# Nanobody designs against a YbaK/aminoacyl-tRNA synthetase-associated domain-containing protein

Target sequence: MEVFEEIRKRLASKGIPFKTMTHEPVFTSEEAARVRGTTLESGAKAMVLRSGGKFYMFVISAAKKIDMRKAKKILGTKSLSFATPEEVFQNCHCEIGAVPPFGDLFGLEVFVDESVAGQETMNFNAGRHDTSMQMESKDYLKVVKHRLSSFSE

Starting nanobody binder, numbered sequentially along the chain: QVKLEESGGGLVQAGGSLRLSCAASERIQSGSVMAWFRQAPGAEREFVAVITWLSGTTYYADSVKGRFTISRDNAKVTVYLQMNNLKREDTAVYFCAVILSNDFDVKPENFDYWGQGTQVTVSS

Structure prediction before any mutation:
């Protein structure tokens, strides 16, 4: 299954405008912003977390770091860790660093930090390190089932 | 708990070549990313090269692009760094590392497991 194609089909079926870009593989948020020609703040990171055998997606601006204490409070748990690379692959069919912020496609509950909602557009890796997608943040919030929260440091 | 062991370092003349190896104690997870970093005396660790374990996608620091090649052997659970046309500025301790976190950025602070390092010294 091609994650990029599933996202593209979903957005197209809902009439959501988006842009795609193929570029050299990128492995930092700063490199991604540079090749895209966009601000660091408009980059969106999708992090997969694990608690009690269940997985969750937390989406945050690339300019921010997740505050694990805030994330634990949101979930009402004392036990929360990053999913392992194997768990990320099994749930999302992506290598780490290439996971798009579409956790509801993978059956994951999605939490979105206010740092993403505060941007006009968002930019993210779409299943591969050499492929980016851009869309309006307000359209993203309408098309992806999520809970808006605050979990940045 | 992954243990990483680098080997292949040593003294080499400028213009020469070395091949570093990094053996992992257990199977590398399919979604994982492995990298080489280096640290010269008095400097911070700096990124050299990275490879994704499953797809084999690579990326290099500008300072080594065209001279260094990262590769992996899944069966041997080993990552290699082929270093050609070595320069004095390549002198450093070279570390391999693996990501356990998926807060993805290939930076030293995002890697949890590191090898002990292997010294590379390039003489004139």
């Amino acid at each position: 299954m091609e994650v990029f194609e599933e996202i593209r089909k979903r957005l197209a079926s809902k009439g959501i405008p988006f842009k795609t870009m193929t570029h050299e593989p990128v492995f930092t948020s700063e490199e991604a912003a540079r090749v895209r020609g966009t601000t660091l703040e408009s980059g969106a990171k999708a992090m997969v977390l694990r608690s009690g055998g269940k997985f969750y997606m937390f989406v945050i601006s690339a300019a921010k770091k997740i505050d694990m204490r805030k994330a634990k409070k949101i979930l009402g748990t004392k036990s929360l860790s990053f999913a392992t690379p194997e768990e990320v692959f099994q749930n999302c069919h992506c290598e780490i660093g290439a996971v798009p912020p579409f956790g509801d496609l993978f059956g994951l509950e999605v939490f979105v930090d206010e740092s993403v909602a505060g941007q006009e557009t968002m930019n993210f890796n779409a299943g591969r390190h050499d492929t980016s997608m851009q869309m309006e943040s307000k359209d993203y919030l309408k098309v992806v089932k999520h809970r808006l929260s605050s979990f940045s440091e | 708990q992954v243990k990483l062991e680098e080997s292949g370092g040593g003294l080499v003349q400028a213009g020469g070549s070395l091949r570093l190896s990094c053996a992992a104690s257990e199977r590398i997870q399919s979604g994982s990313v492995m990298a080489w970093f280096r640290q010269a005396p008095g400097a911070e660790r700096e990124f050299v090269a990275v490879i994704t374990w499953l797809s084999g996608t690579t990326y290099y620091a500008d300072s080594v692009k065209g001279r260094f090649t990262i590769s992996r052997d899944n069966a041997k659970v080993t990552v290699y760094l082929q270093m050609n046309n070595l320069k004095r500025e390549d002198t450093a301790v070279y570390f391999c590392a693996v990501i356990l976190s998926n807060d993805f950025d290939v930076k030293p602070e995002n890697f949890d497991y590191w090898g002990q390092g292997t010294q590379v010294t390039v003489s004139s």

Every structure and binding outcome here is a prediction from a modeled interface, not a measurement.

## 1. Lysine at 31

The binder takes lysine in place of Gly31, whose backbone hydrogen-bonds to that of target Ile96. In the model, this makes it about as sticky as the starting design, which stays. Lysine rests against target Glu86 and Phe89, but the backbone bond and binder Arg27's salt bridge to Glu86 disappear, so gains and losses may cancel.

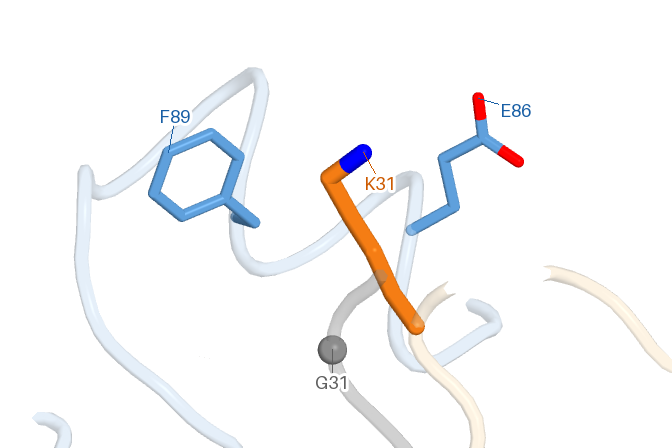
Lysine (orange) in place of Gly31 (gray) near target Glu86 and Phe89 (blue), with the old binder laid onto the new pose. Throughout, dashed lines are the polar contacts of just the one model drawn; the text follows the consensus of the predictions, so the two can differ.

## 2. Phenylalanine at 50

This design has phenylalanine in place of Val50, which lies against target Phe27. Its predicted affinity comes out behind the best design so far. The ring still meets Phe27, while binder Arg27 and Gln29 lose contacts. Those losses also accompany the neutral Lys31 edit, so the contacts leave the drop unexplained.

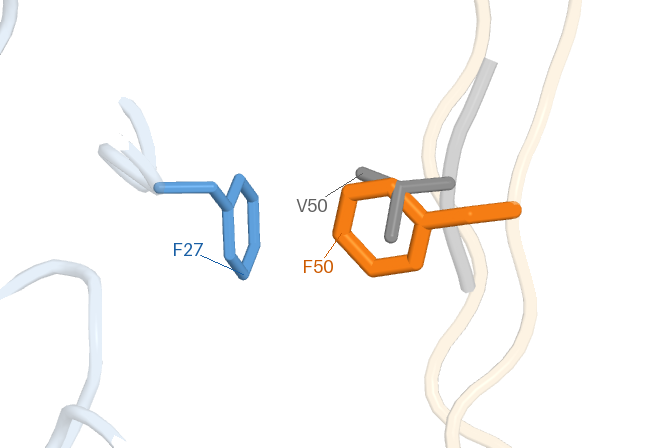
Phenylalanine in place of Val50, beside target Phe27.

## 3. Glycine at 105

Consider glycine in place of Asp105, which touches target Thr28, hydrogen-bonds to Ser29 and sits near the like-charged Glu30. Predicted affinity is lowered. The new pose is too uncertain to interpret, but glycine has no side chain to offer target Ser29, a plausible cost.

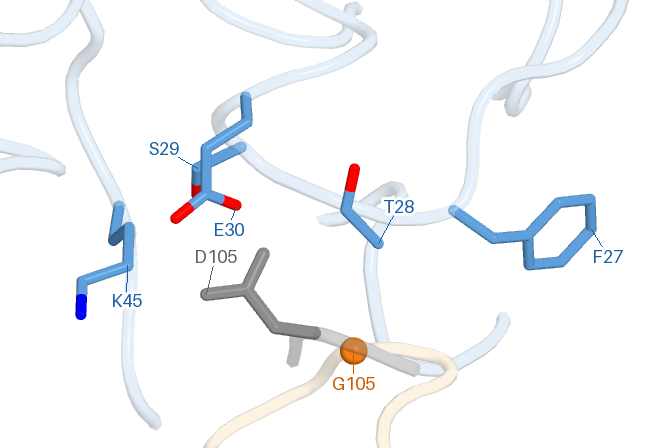
Glycine in place of Asp105, with target Thr28, Ser29, Glu30 and Lys45.

## 4. Glycine at 101

The edit is glycine in place of Ser101, which leans on target Phe82. It leaves the modeled binder about as sticky as before and is not kept. Glycine only grazes target Ala83, Pro85 and Ile96, suggesting that the serine's packing contributes little.

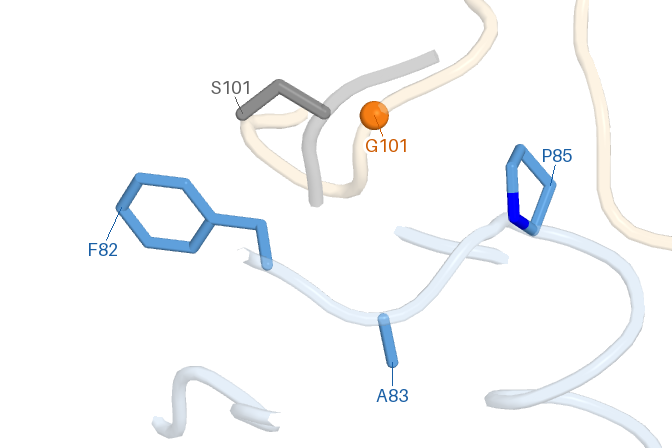
Glycine in place of Ser101, near target Phe82, Ala83 and Pro85.

## 5. Threonine at 106

Threonine goes in place of Val106, which holds target Phe27 through packing and a bond between backbones. Set against the best design so far, the variant falls behind in predicted affinity. No reliable pose emerges. Threonine resembles valine in shape, so its polar hydroxyl may be what suits this aromatic neighbor poorly.

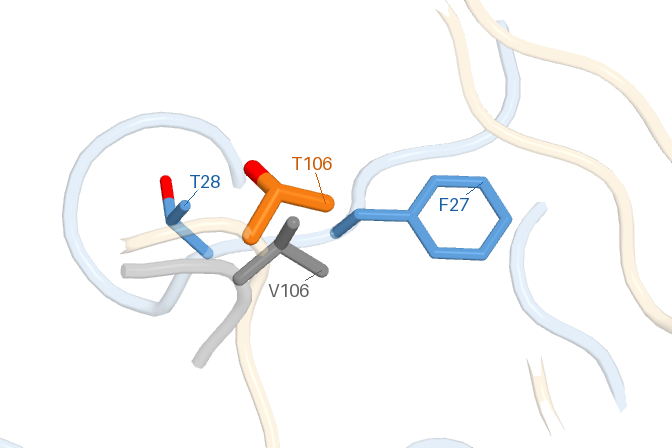
Threonine in place of Val106, beside target Phe27 and Thr28.

## 6. Proline at 31, phenylalanine at 59

Consider proline in place of Gly31, the backbone partner of target Ile96, with phenylalanine in place of Tyr59, which contacts target Phe27 and hydrogen-bonds to Glu31. Predicted affinity is essentially unchanged, and neither edit is kept. Proline, lacking an amide hydrogen, only brushes target Pro85, while phenylalanine preserves tyrosine's packing. Both hydrogen bonds vanish, suggesting that neither is essential.

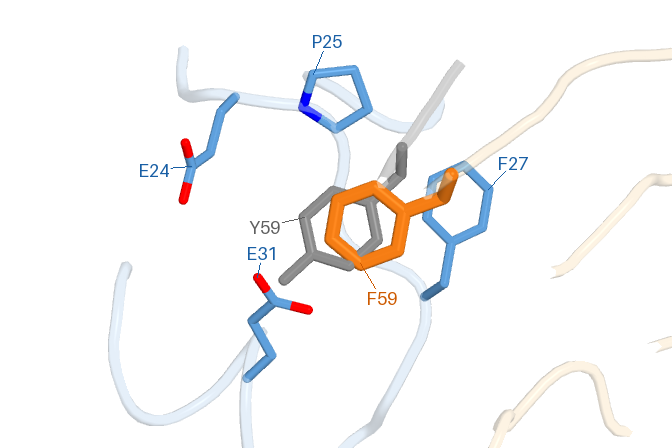
Phenylalanine in place of Tyr59, near target Phe27 and Glu31.

## 7. Tyrosine at 101

This design puts tyrosine in place of Ser101, the neighbor of target Phe82. In the model, the binder is hardly more or less sticky, so serine stays. Tyrosine settles against target Thr84, perhaps only offsetting the contacts that binder Asn102 and Asp103 lose with target Ala83 and Phe82.

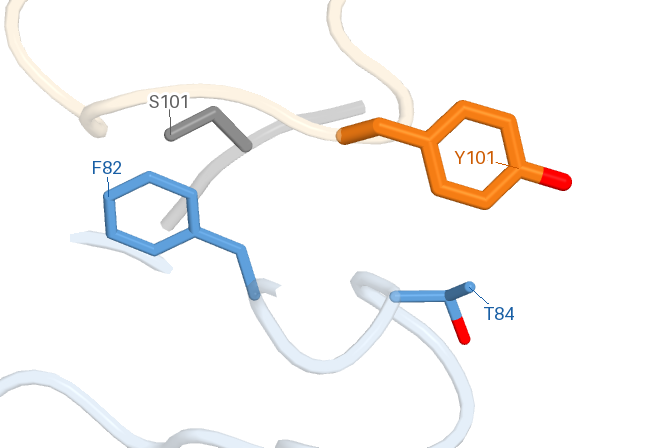
Tyrosine in place of Ser101, with target Phe82 and Thr84.

## 8. Tryptophan at 59

The binder takes tryptophan in place of Tyr59, which lies against target Phe27 and Glu31 and hydrogen-bonds to the latter. Its predicted affinity comes out ahead, and the edit is carried forward. Tryptophan keeps that packing, reaches target Thr28 and bonds instead to the backbone of target Pro25. The larger ring probably covers this patch more fully while still supplying a hydrogen-bond donor.

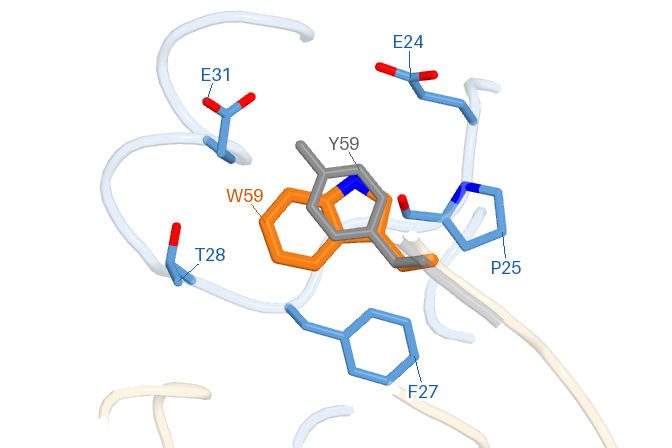
Tryptophan in place of Tyr59, with target Pro25, Phe27, Thr28 and Glu31.

## 9. Glycine at 102

Consider glycine in place of Asn102, which bonds to the target backbone at Val48 and Ala83 and touches Val88 and Ile96. Predicted affinity is raised, and the edit is kept. Glycine merely skims target Phe82, but its neighbors rearrange: binder Asp105 gains a salt bridge to target Lys45, binder Lys107 reaches target Thr28, and binder Phe104 trades target Phe27 and Gly97 for Val88. Glycine's flexibility may let the CDR3 loop seat better.

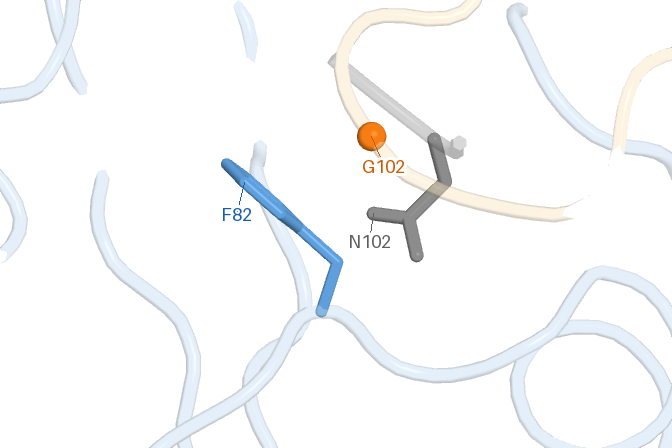
Glycine in place of Asn102 near target Phe82, with the old binder laid onto the new pose.

## 10. Aspartate at 52

Aspartate goes in place of Thr52, which touches target Phe27 and hydrogen-bonds to Glu95. The edit renders the modeled binder far less sticky. Aspartate finds a hydrogen bond to target His129 but puts negative charge beside Glu95, and binder Gln29 loses its bonds to target Thr84 and Glu86. Charge repulsion is the likely cause.

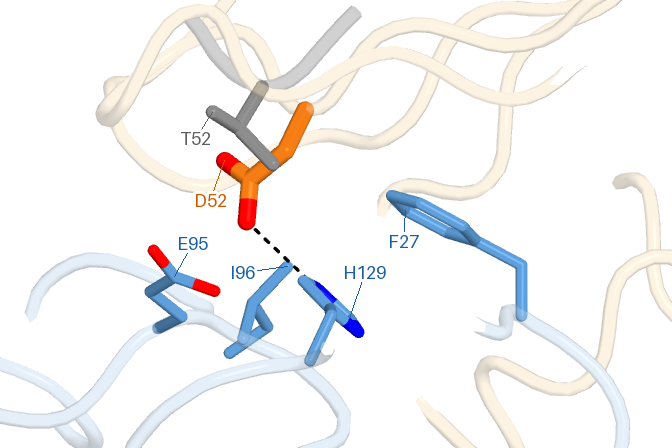
Aspartate in place of Thr52, among target Phe27, Glu95, Ile96 and His129.

## 11. Proline at 100, leucine at 102

This design has proline in place of Leu100, which grazes target Thr84 and Pro85, and leucine in place of Gly102, which grazes target Phe82. Its predicted affinity comes out far behind the best design so far. Proline makes no lasting contact, the new leucine meets Phe82, and binder Ser30 and Phe104 lose contacts. Either edit could restrict the loop's shape.

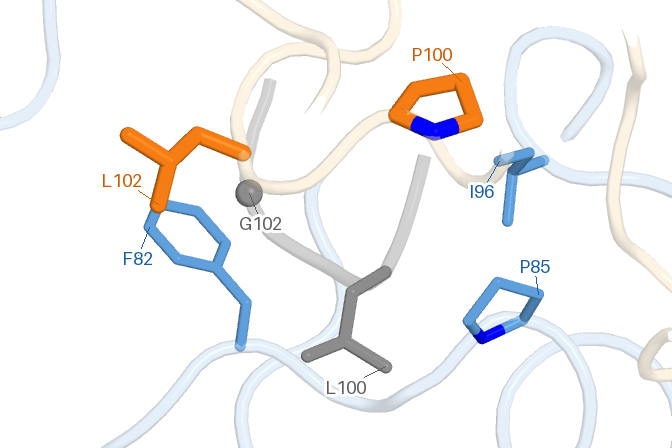
Proline in place of Leu100 and leucine in place of Gly102, near target Phe82, Pro85 and Ile96.

## 12. Serine at 105

Consider serine in place of Asp105, which now pairs with target Lys45 as well as bonding to Ser29. Predicted affinity is sharply lowered. The pose is too doubtful to assign contacts, but a short, neutral serine cannot form the salt bridge, which may explain the loss.

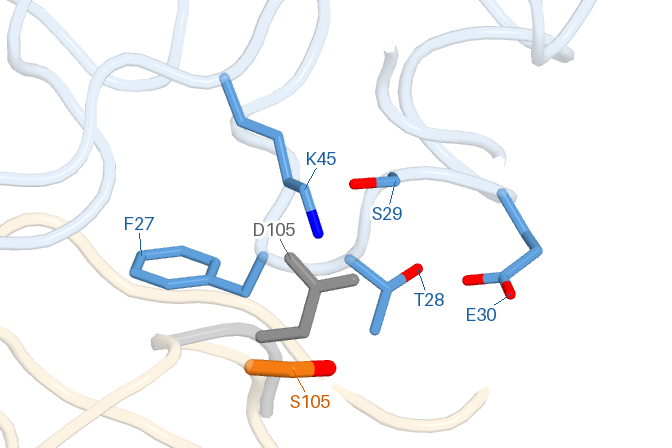
Serine in place of Asp105, with target Thr28, Ser29, Glu30 and Lys45.

## 13. Arginine at 30, aspartate at 100

The edits are arginine in place of Ser30, a backbone partner of target Glu86, and aspartate in place of Leu100, which skims target Thr84 and Pro85. Together they make the modeled binder stickier, and both are kept. Arginine forms a salt bridge with Glu86 and lies against target Phe89, while aspartate stays peripheral. The new charge pair is a plausible reason, though neither edit is tested alone.

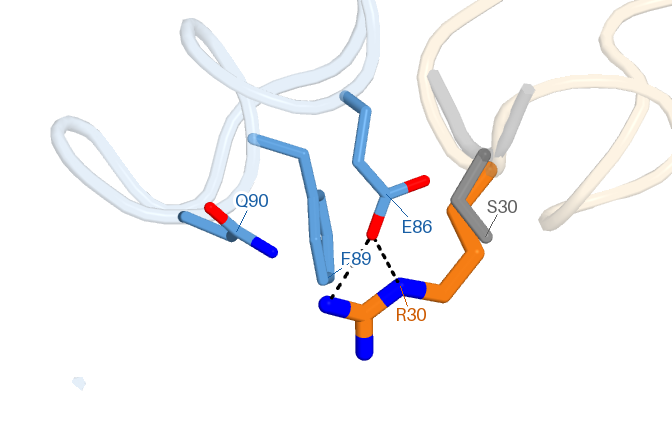
Arginine in place of Ser30, near target Glu86, Phe89 and Gln90.

## 14. Phenylalanine at 33

The binder takes phenylalanine in place of Val33, which rests on target Ile96. Its predicted affinity comes out about even, so valine stays. The ring additionally reaches target Phe27 and His129, but a salt bridge between binder Lys65 and target Glu24 is lost, possibly canceling the benefit.

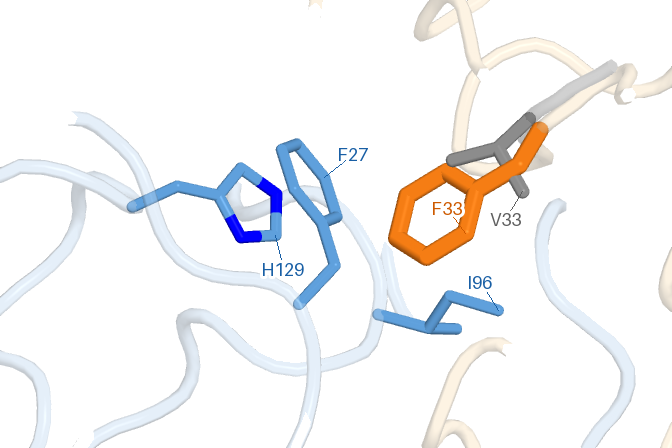
Phenylalanine in place of Val33, among target Phe27, Ile96 and His129.

## 15. Histidine at 29, isoleucine at 100

Consider histidine in place of Gln29 and isoleucine in place of Asp100. The glutamine bonds to target Thr84 and the Glu86 backbone and covers Pro85, while the aspartate only brushes this stretch. Predicted affinity is greatly lowered. Histidine retains only packing against Glu86, and isoleucine remains marginal. The lost hydrogen bonds seem the likelier cause, but removing the aspartate may also matter.

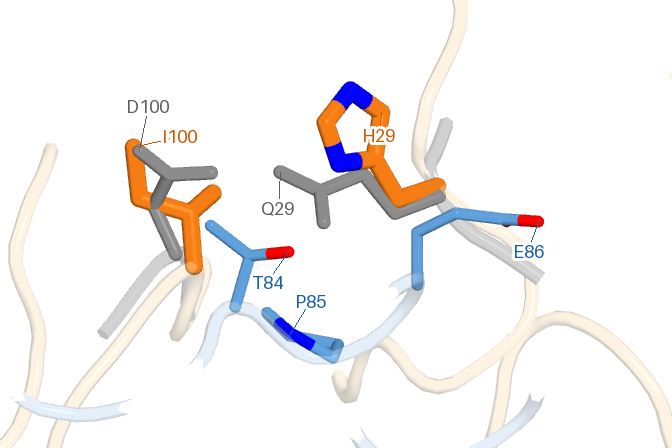
Histidine in place of Gln29 and isoleucine in place of Asp100, near target Thr84, Pro85 and Glu86.

## 16. Isoleucine at 104, asparagine at 105

This design has isoleucine in place of Phe104, now against target Pro85, Val88 and Ile96, and asparagine in place of Asp105, the partner of target Ser29 and Lys45. In the model, the binder becomes far less sticky. Isoleucine shifts to target Lys45 and Gly97, while asparagine keeps the Ser29 bonds without the salt bridge. Lost aromatic bulk, lost charge or both could be responsible.

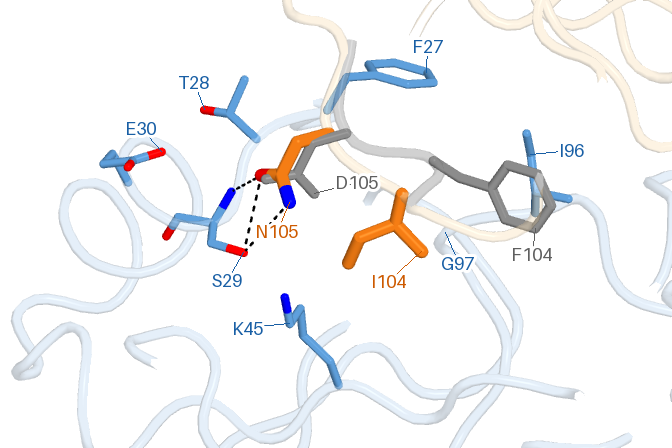
Isoleucine in place of Phe104 and asparagine in place of Asp105, with target Ser29, Lys45, Ile96 and Gly97.

## 17. Proline at 50, leucine at 104

Proline goes in place of Val50, beside target Phe27, and leucine in place of Phe104, beside target Pro85, Val88 and Ile96. Predicted affinity falls far behind the best design so far. Proline still touches Phe27, leucine moves to target Lys45, Ala46 and Met47, and binder Asp103 loses its salt bridge to Lys45. Proline may distort its strand, or leucine may fill the ring's space poorly.

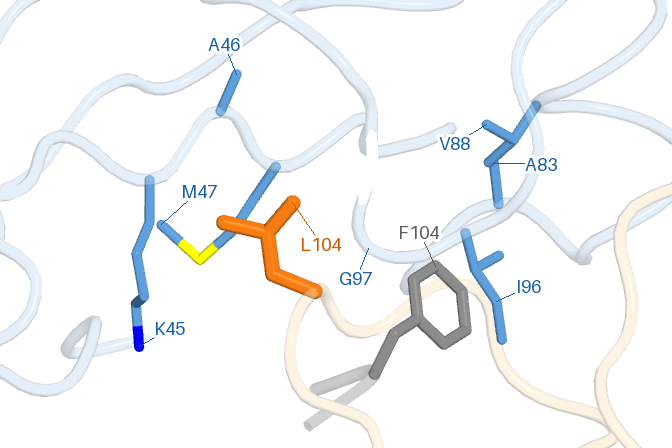
Leucine in place of Phe104, with target Lys45, Ala46, Met47, Val88 and Ile96.

## 18. Glycine at 101

Consider again glycine in place of Ser101, which now only grazes target Pro85. Predicted affinity is raised, and the edit is kept. Glycine's faint contacts with target Ala83 and Pro85 do not explain the gain. Since the same edit is neutral in design 4, its value probably depends on intervening edits, perhaps the neighboring Asp100 and Gly102.

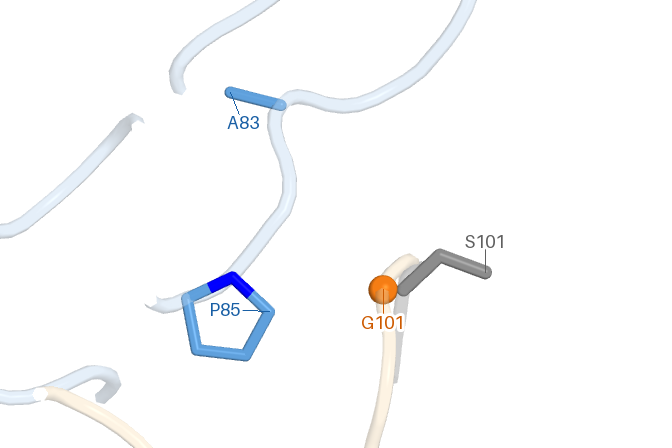
Glycine in place of Ser101, near target Ala83 and Pro85.

## The best design and what the predictions favor

Design 18 is the best overall, with predicted binding far better than the start. It carries Arg30, Trp59, Asp100, Gly101 and Gly102.

Final sequence: QVKLEESGGGLVQAGGSLRLSCAASERIQRGSVMAWFRQAPGAEREFVAVITWLSGTTWYADSVKGRFTISRDNAKVTVYLQMNNLKREDTAVYFCAVIDGGDFDVKPENFDYWGQGTQVTVSS

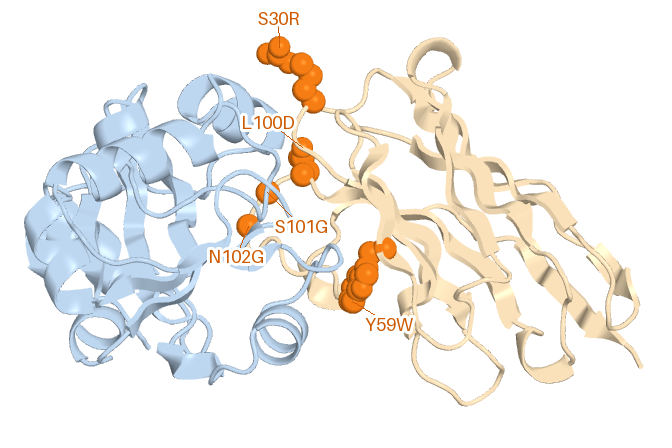
The final complex, with the target pale blue, the binder pale orange and side chains that differ from the start as orange spheres.

The predictions favor a binder that surrounds target Phe27 with nonpolar surface: tryptophan at 59 and valines at 50 and 106. Beside target Glu95 they favor neutral hydroxyls, as on binder Thr52 and Ser55, and at 105 an aspartate that reaches target Ser29 and Lys45. Glycines at 101 and 102 appear to help through loop shape. Paired edits give less direct support for glutamine at 29 and arginine at 30, both facing target Glu86, and for phenylalanine at 104 against target Ile96.

They disfavor negative charge at binder position 52, a small neutral residue at 105, threonine at 106 and phenylalanine at 50. Proline at 100 combined with leucine at 102 also fares poorly, suggesting that this part of CDR3 needs freedom to bend.